The target is a GAF domain-containing protein from Paenibacillus.

Target sequence: MDGGYTFAASDLQADRWREETGSDFAGIARLDEEGRLRWSALSGSTSTRTAQLTFKGARGDGFIATAIRSGRPTAYDARRASSMAGARSEPLLLAESLLAALALPCMERTGRLAGLLIFGRRSEEPYSENEIAGALAAFCQNRL

Starting binder sequence: MPLSERNLSARERRRLRRRRKQRILEPLAMIFQGLEDFLEELRAENGESGSAIERAIKALMPILYRIHLRIARSQ

Backbone model:
């Protein structure tokens, strides 16, 4: 889990980022030694099952896998998902009762995935383009 | 004592309703995760996709998600 990127992953950090993004849920995931994503911090979680959920990585069908494959922020919006083809479910959405969510893949300077930030709301207020850009800049910047 | 006999604030009632919803949604999330795990095992074991069992399971997952949406949105 190394490179030029430093990512502070604690429950206190997740609390601050959850509040700053106006989210009801925040999760920070990092790669383990085997290259698998693991939760390293959770904030606003209402289910003990969330920590037990496994990531499918790039092979999944939902917004998280889309973010990993593209390397770009990917949002989920339950209002659009219920009315549009292509919407993909994730166990996290069910476990935490989320109706809006945002996955931010944090990339190292080498282009490798360093970690993943996931934010969610239990209201149907989607993440705006300005909110997404601000979160990416604030939370996923490379360290020099 | 029944909670209906307490003088709960509107805020407390909303929190209780949210907790009740999550008690229903939590098992659905674990079922959904289990179906995803099962699909991965089928694919690894068979080395292909598109089996009748795989297709049936893939058809169930959106249904579970729609049930989730109805519950999460309900009063």
């Amino acid at each position: 889990m190394d490179g030029g990127y430093t990512f502070a992953a604690s429950d206190l950090q997740a609390d601050r980022w959850r509040e700053e993004t106006g989210s009801d849920f925040a999760g920070i995931a990092r790669l383990d030694e085997e290259g698998r994503l693991r939760w390293s911090a959770l904030s606003g979680s209402t289910s003990t099952r969330t920590a037990q959920l496994t990531f499918k990585g790039a092979r999944g069908d939902g917004f998280i896998a889309t973010a990993i494959r593209s390397g770009r922020p990917t949002a989920y919006d339950a209002r659009r998902a219920s009315s549009m083809a292509g919407a993909r479910s994730e166990p996290l959405l069910l476990a935490e009762s989320l109706l809006a969510a945002l996955a931010l893949p944090c990339m190292e300077r080498t282009g490798r995935l360093a970690g993943l930030l996931i934010f969610g709301r239990r209201s149907e207020e989607p993440y705006s383009e300005n909110e997404i850009a601000g979160a990416l800049a604030a939370f996923c910047q490379n360290r020099l | 004592m029944p909670l209906s006999e307490r003088n709960l604030s509107a805020r407390e009632r909303r929190r209780l309703r949210r907790r009740r919803k999550q008690r229903i949604l939590e098992p659905l999330a674990m079922i959904f995760q289990g179906l995803e795990d099962f699909l991965e095992e089928l694919r690894a074991e068979n080395g292909e996709s598109g089996s009748a069992i795989e297709r049936a399971i893939k058809a169930l997952m959106p249904i579970l998600y729609r049930i989730h949406l109805r519950i999460a949105r309900s009063q």

The site combines a nonpolar patch (Leu53, Pro91, Leu94, Ala95) with polar groups such as Thr54 and Tyr76 and the charges of Arg49, Lys56 and Glu124. The binder, a 75-residue miniprotein, meets it with two helices. Every structure and binding outcome here is computed, not measured.

Q: Would you expect L25S to loosen the binder's hold on the target?

A: No, it is predicted to tighten it. Leu25, in the binder's first helix, rests against target Ser97, whereas the smaller serine only grazes Leu94, Ala95 and Ser97. Although a few contacts disappear elsewhere, binder Leu28, His68 and Ala72 gain new ones with this stretch of the target, suggesting that less bulk lets the helices settle better. L25S enters the running best.

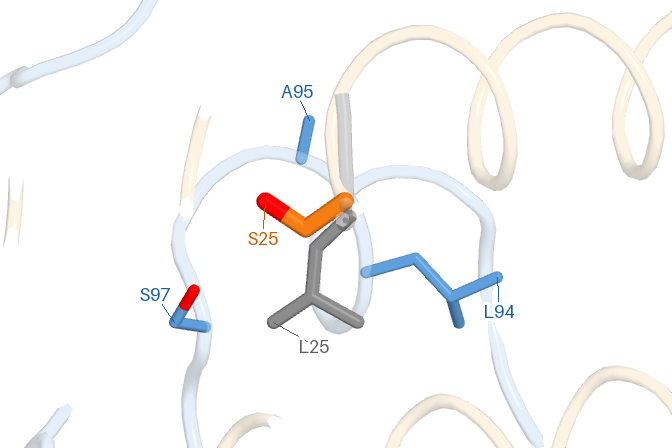
L25S beside target Leu94, Ala95 and Ser97, with the old side chain gray, the new one orange and target residues blue. Here and below, any dashes link polar atoms that lie close in one sampled model; the text goes by what most predictions agree on, which may be fewer bonds.

Q: Do F32L, Q33N and E40G together leave affinity intact?

A: No, predicted affinity drops sharply, and no reliable pose emerges. Along the first helix, Phe32 normally covers target Pro91 and Leu94, Gln33 hydrogen-bonds to Thr54, and Glu40 pairs with Lys56 and Arg59. The changes remove a ring, shorten an amide side chain and delete a charge, but their effects cannot be separated.

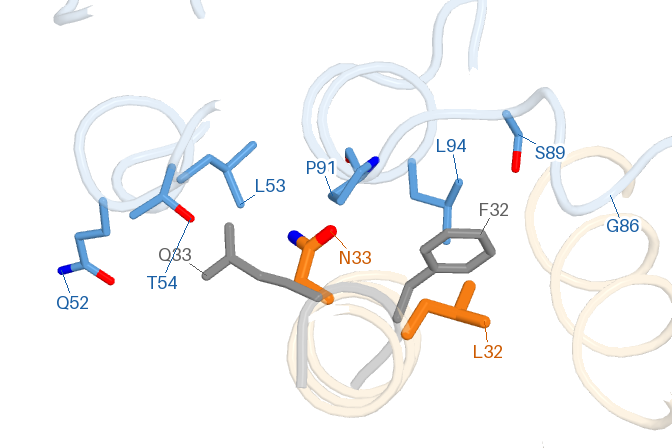
Q33N and F32L, overlaid on the earlier design's pose, near target Leu53, Thr54, Pro91 and Leu94.

Q: Does E40D leave the binder binding better or worse than the running best?

A: Neither; predicted binding looks about equal. Aspartate is shorter than glutamate but keeps the salt bridges to target Lys56 and Arg59, so charge seems to matter more than reach. The change is not kept.

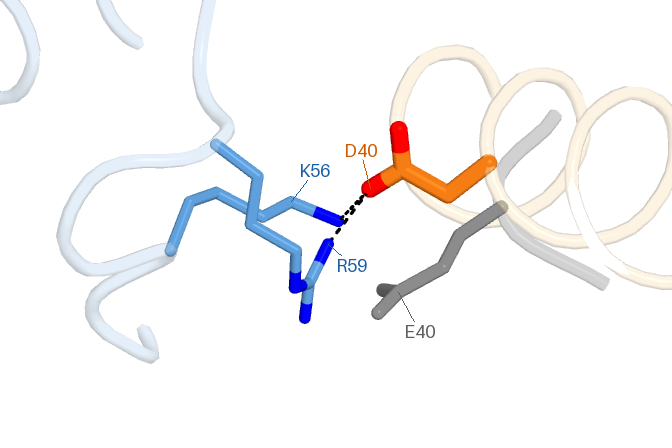
E40D with target Lys56 and Arg59.

Q: How do E26Q, L28E and Q33D together change affinity for the target?

A: They are predicted to lower it greatly, leaving the binder's placement uncertain. In the running best, Glu26 hydrogen-bonds to target Ser47 and Thr48, Leu28 lies against Leu94, and Gln33 touches Leu53 and Pro91. Putting acids beside these nonpolar residues could be costly, though no single change can be blamed.

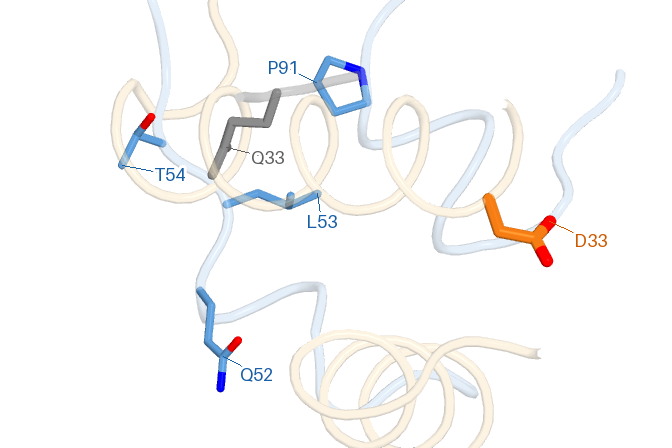
Q33D, superimposed on the earlier design's pose, with target Gln52, Leu53, Thr54 and Pro91.

Q: How does the K58E variant bind compared with the running best?

A: It is predicted to bind about as well. Position 58, in the binder's second helix, makes no lasting target contact as lysine or glutamate, which probably explains why reversing its charge matters little. Lys58 stays.

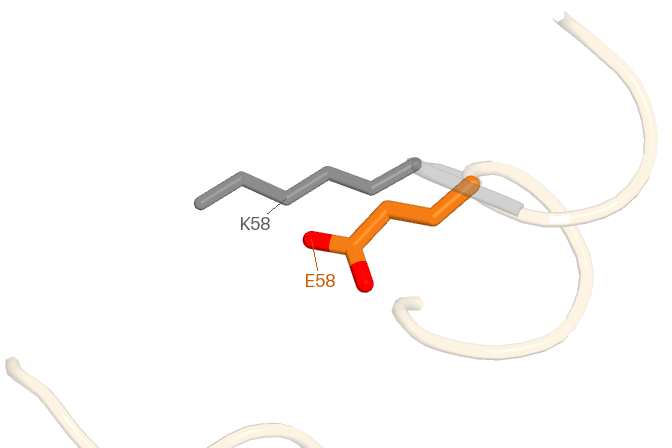
K58E, with no target residue near enough to draw.

Q: True or false: relative to the running best, would E40K favor binding?

A: False; it is predicted to disfavor binding. Lysine gives up Glu40's salt bridges to target Lys56 and Arg59 and finds no stable partner. Binder Gln22 also loses a hydrogen bond to Thr46. Since aspartate is tolerated, the likely problem is a positive charge facing positive neighbors.

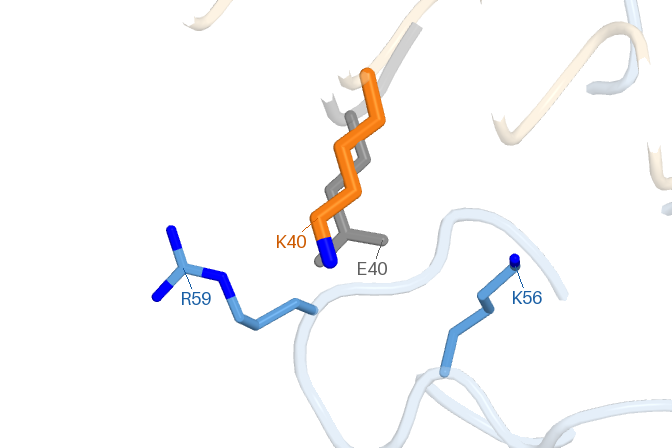
E40K with target Lys56 and Arg59.

Q: Would you expect Q22K, A29N and Y65M together to loosen the binder's hold?

A: Yes, the predicted hold is far looser, with no dependable pose. Beforehand, binder Gln22 hydrogen-bonds to target Thr46, Ala29 nestles against Leu94 and Ala95, and Tyr65, in the second helix, hydrogen-bonds to Tyr76. Asparagine may crowd a nonpolar spot, and methionine lacks tyrosine's ring and hydroxyl, but this step isolates neither effect.

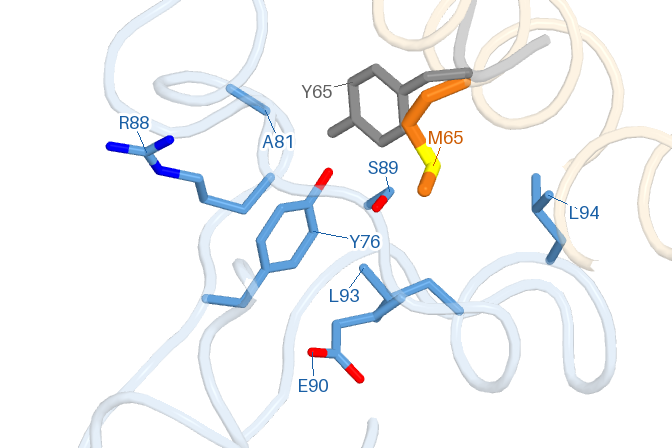
Y65M among target residues including Tyr76, Ser89 and Leu94.

Q: Does affinity remain intact with Q33Y, R66S and R73M?

A: No, predicted affinity falls steeply, and the complex cannot be modelled with confidence. Binder Arg66 has no regular target partner, but Arg73 forms a salt bridge with Glu124 that methionine cannot make. Tyrosine may also be too bulky for Gln33's place by target Leu53 and Pro91. Either could contribute.

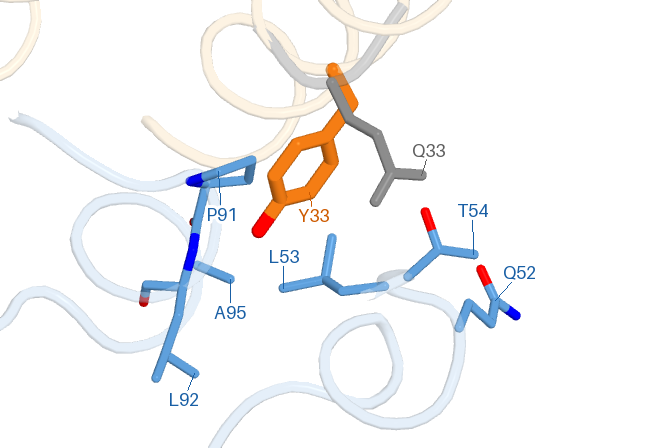
Q33Y, placed on the earlier design's pose, near target Leu53, Thr54 and Pro91.

Q: Do A29L and Y65L leave the binder binding better or worse than the running best?

A: Far worse, by prediction, with no trustworthy pose. Leucine adds bulk where binder Ala29 meets target Leu94 and Ala95, and it cannot reproduce Tyr65's hydrogen bond to Tyr76. As with the earlier changes at these positions, crowding and the loss of tyrosine remain entangled.

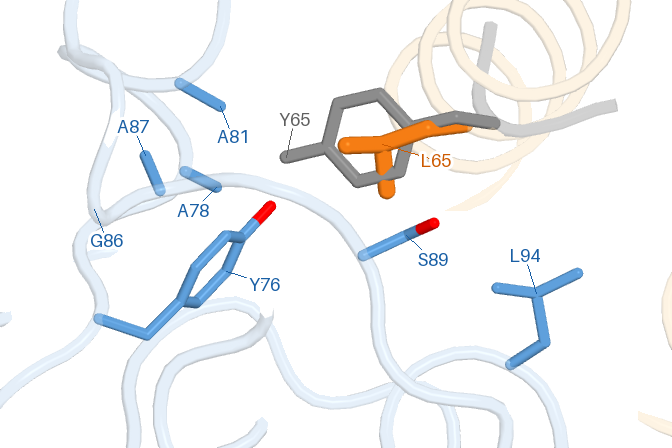
Y65L near target Tyr76, Gly86, Ser89 and Leu94.

Q: How do Q22I and E40D together change affinity?

A: They probably leave it about unchanged, according to the prediction. Isoleucine still leans on target Thr46 without Gln22's hydrogen bonds, and Asp40 again pairs with Lys56 and Arg59. The bonds to Thr46 thus look dispensable. Neither change is kept from this step.

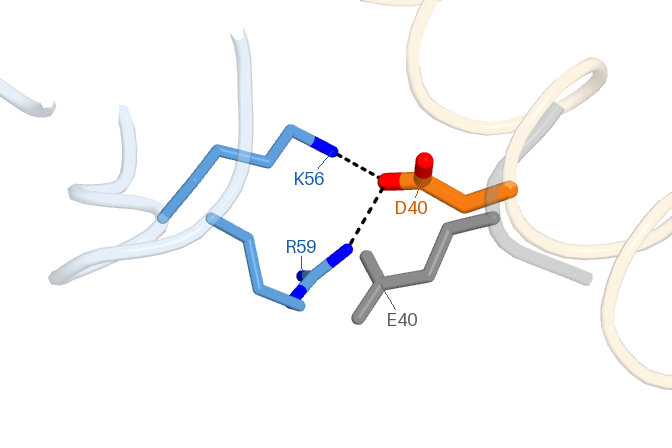
E40D beside target Lys56 and Arg59.

Q: How does the Q33M variant bind compared with the running best?

A: It is predicted to bind more weakly. Methionine preserves Gln33's packing against target Leu53 and Pro91 but cannot hydrogen-bond to the side chain and backbone of Thr54. The cost may come from filling this partly polar space with a long side chain that offers no such bonds in return.

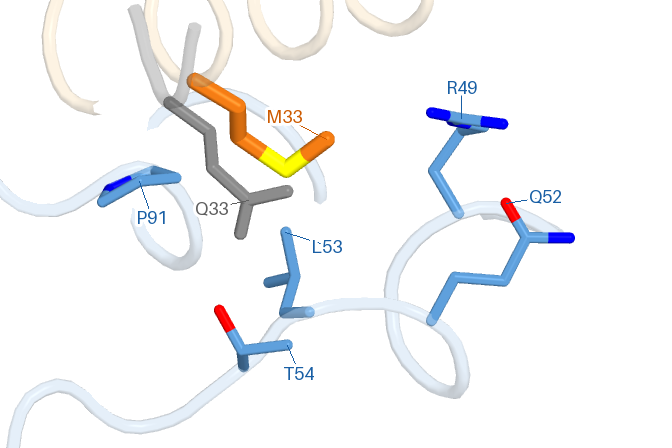
Q33M with target Arg49, Gln52, Leu53, Thr54 and Pro91.

Q: True or false: relative to the running best, would E26M with F32Y favor binding?

A: True, the pair is predicted to improve binding. Met26 trades glutamate's hydrogen bonds to target Ser47 and Thr48 for packing against Arg49, Thr50 and Ala95. Tyr32 keeps a ring on Pro91 and Leu94 and also reaches Ser89, while binder Ser25 gains a hydrogen bond to Ala95's backbone. Broader packing may explain the gain, though the credit cannot be divided. Both changes join the running best.

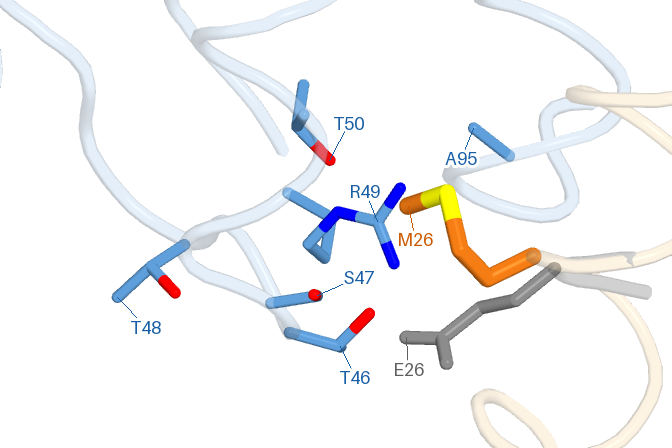
E26M near target Ser47, Thr48, Arg49, Thr50 and Ala95.

Q: Would you expect Q33R and L69V to loosen the binder's hold?

A: Yes, the predicted hold loosens. Arg33 retains the hydrogen bonds to target Thr54, but leaves Leu53 and brings its positive charge close to Lys56. In the second helix, Leu69 only brushes target Tyr76, Ala78 and Leu99, and valine brushes just Leu99. Repulsion is a plausible cause, although L69V may contribute.

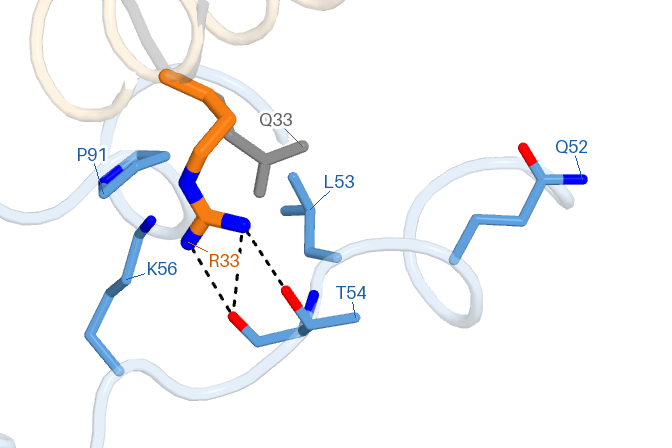
Q33R near target Leu53, Thr54, Lys56 and Pro91.

Q: Do A29G, E36S and E40D together leave affinity as it is?

A: No, predicted affinity increases. Gly29 only skims the nonpolar patch where alanine presses on target Leu94 and Ala95. Ser36 replaces a glutamate lying near the target's like-charged Glu90 and hydrogen-bonds to Lys56. Asp40 keeps a salt bridge to Lys56, though not Arg59. As E40D makes little difference earlier, less crowding at 29 or less repulsion at 36 seems the likelier explanation. All three changes are carried forward.

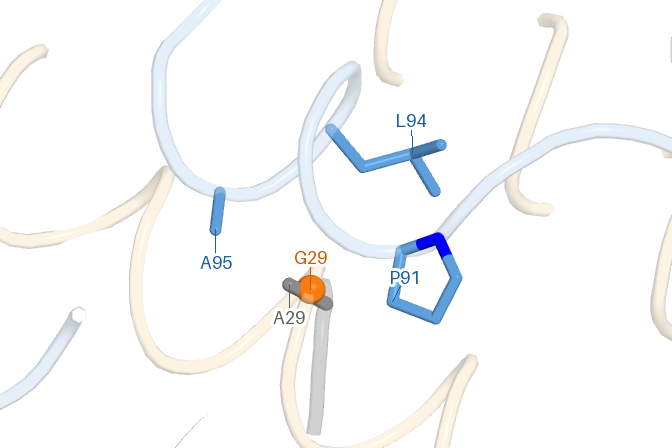
A29G facing target Pro91, Leu94 and Ala95.

Q: Do G29I and M30L leave the binder binding better or worse than the running best?

A: Much worse in the prediction, which finds no convincing pose. Isoleucine puts a branched side chain where Gly29 lies close to the nonpolar patch, and leucine reshapes the residue resting on target Leu53. Crowding at 29 would fit the asparagine and leucine results, but each comes with other changes.

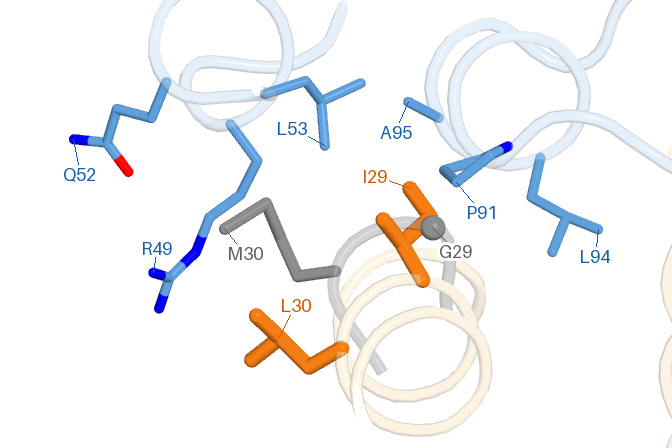
G29I and M30L near target Arg49, Leu53, Pro91, Leu94 and Ala95.

Q: How does Q33A change affinity for the target?

A: Predicted affinity stays about the same. Alanine touches target Pro91 but gives up Leu53 and the hydrogen bonds to Thr54. Those bonds are therefore not essential in this design, and methionine's earlier penalty may reflect poor fit, although the binder has changed since. Gln33 stays.

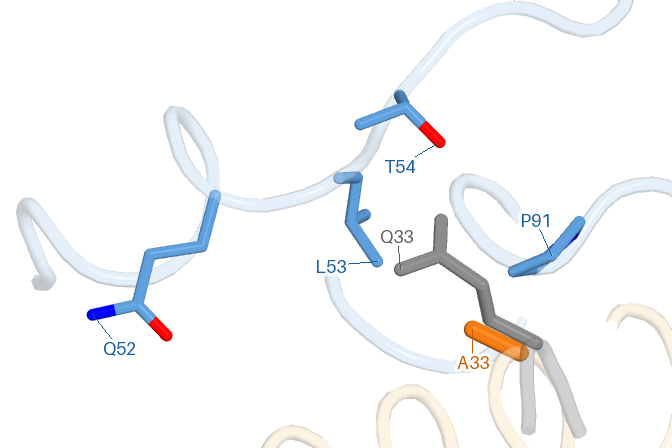
Q33A with target Gln52, Leu53, Thr54 and Pro91.

Q: How does the variant with Q22I and G34A bind compared with the running best?

A: Its predicted binding is much the same. Position 22 rests on target Thr46 as glutamine or isoleucine, and position 34 makes no persistent target contact either way. Binder His68 loses a hydrogen bond to Leu93's backbone at no evident cost. Neither change is kept.

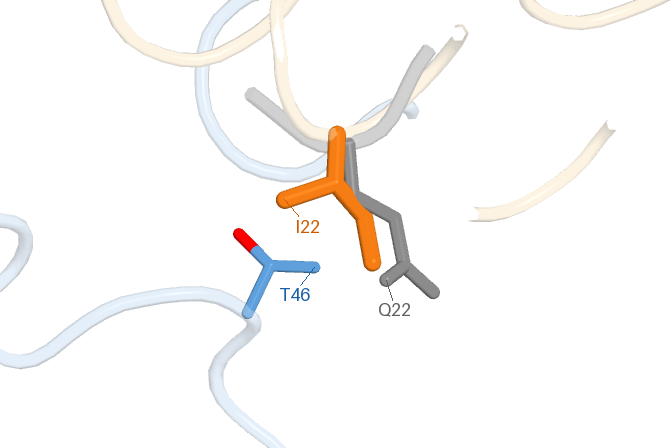
Q22I beside target Thr46.

The best design overall carries L25S, E26M, A29G, F32Y, E36S and E40D. It has a confidently modelled interface and is predicted to bind far better than the starting binder.

Final sequence: MPLSERNLSARERRRLRRRRKQRISMPLGMIYQGLSDFLDELRAENGESGSAIERAIKALMPILYRIHLRIARSQ

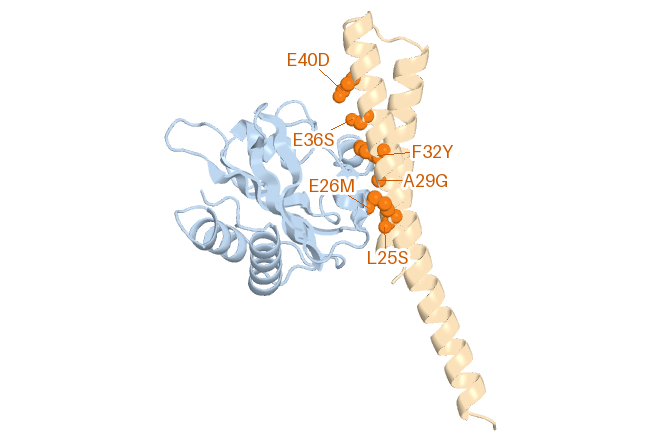
The whole final complex, with the target pale blue, the binder pale orange and side chains that differ from the start as orange spheres.

For this target, the predictions favor a first helix with small residues at 25 and 29, close to target Leu94 and Ala95, surrounded by packing from binder Leu28, Met26, Met30 and an aromatic ring at 32. Near target Lys56, they favor serine at 36 and an acid at 40, with binder Asp37 adding a salt bridge. Position 33 accepts glutamine or alanine, and 22 accepts glutamine or isoleucine. On the second helix, the best design retains Tyr65 against target Tyr76, His68 against Leu94, and Arg73 paired with Glu124, though none is tested alone.

The predictions argue most directly against lysine at 40 and methionine at 33. On the less certain evidence of combined changes, they also disfavor arginine at 33, acids beside the nonpolar patch, anything larger than alanine at 29, and replacing Tyr65 or Arg73.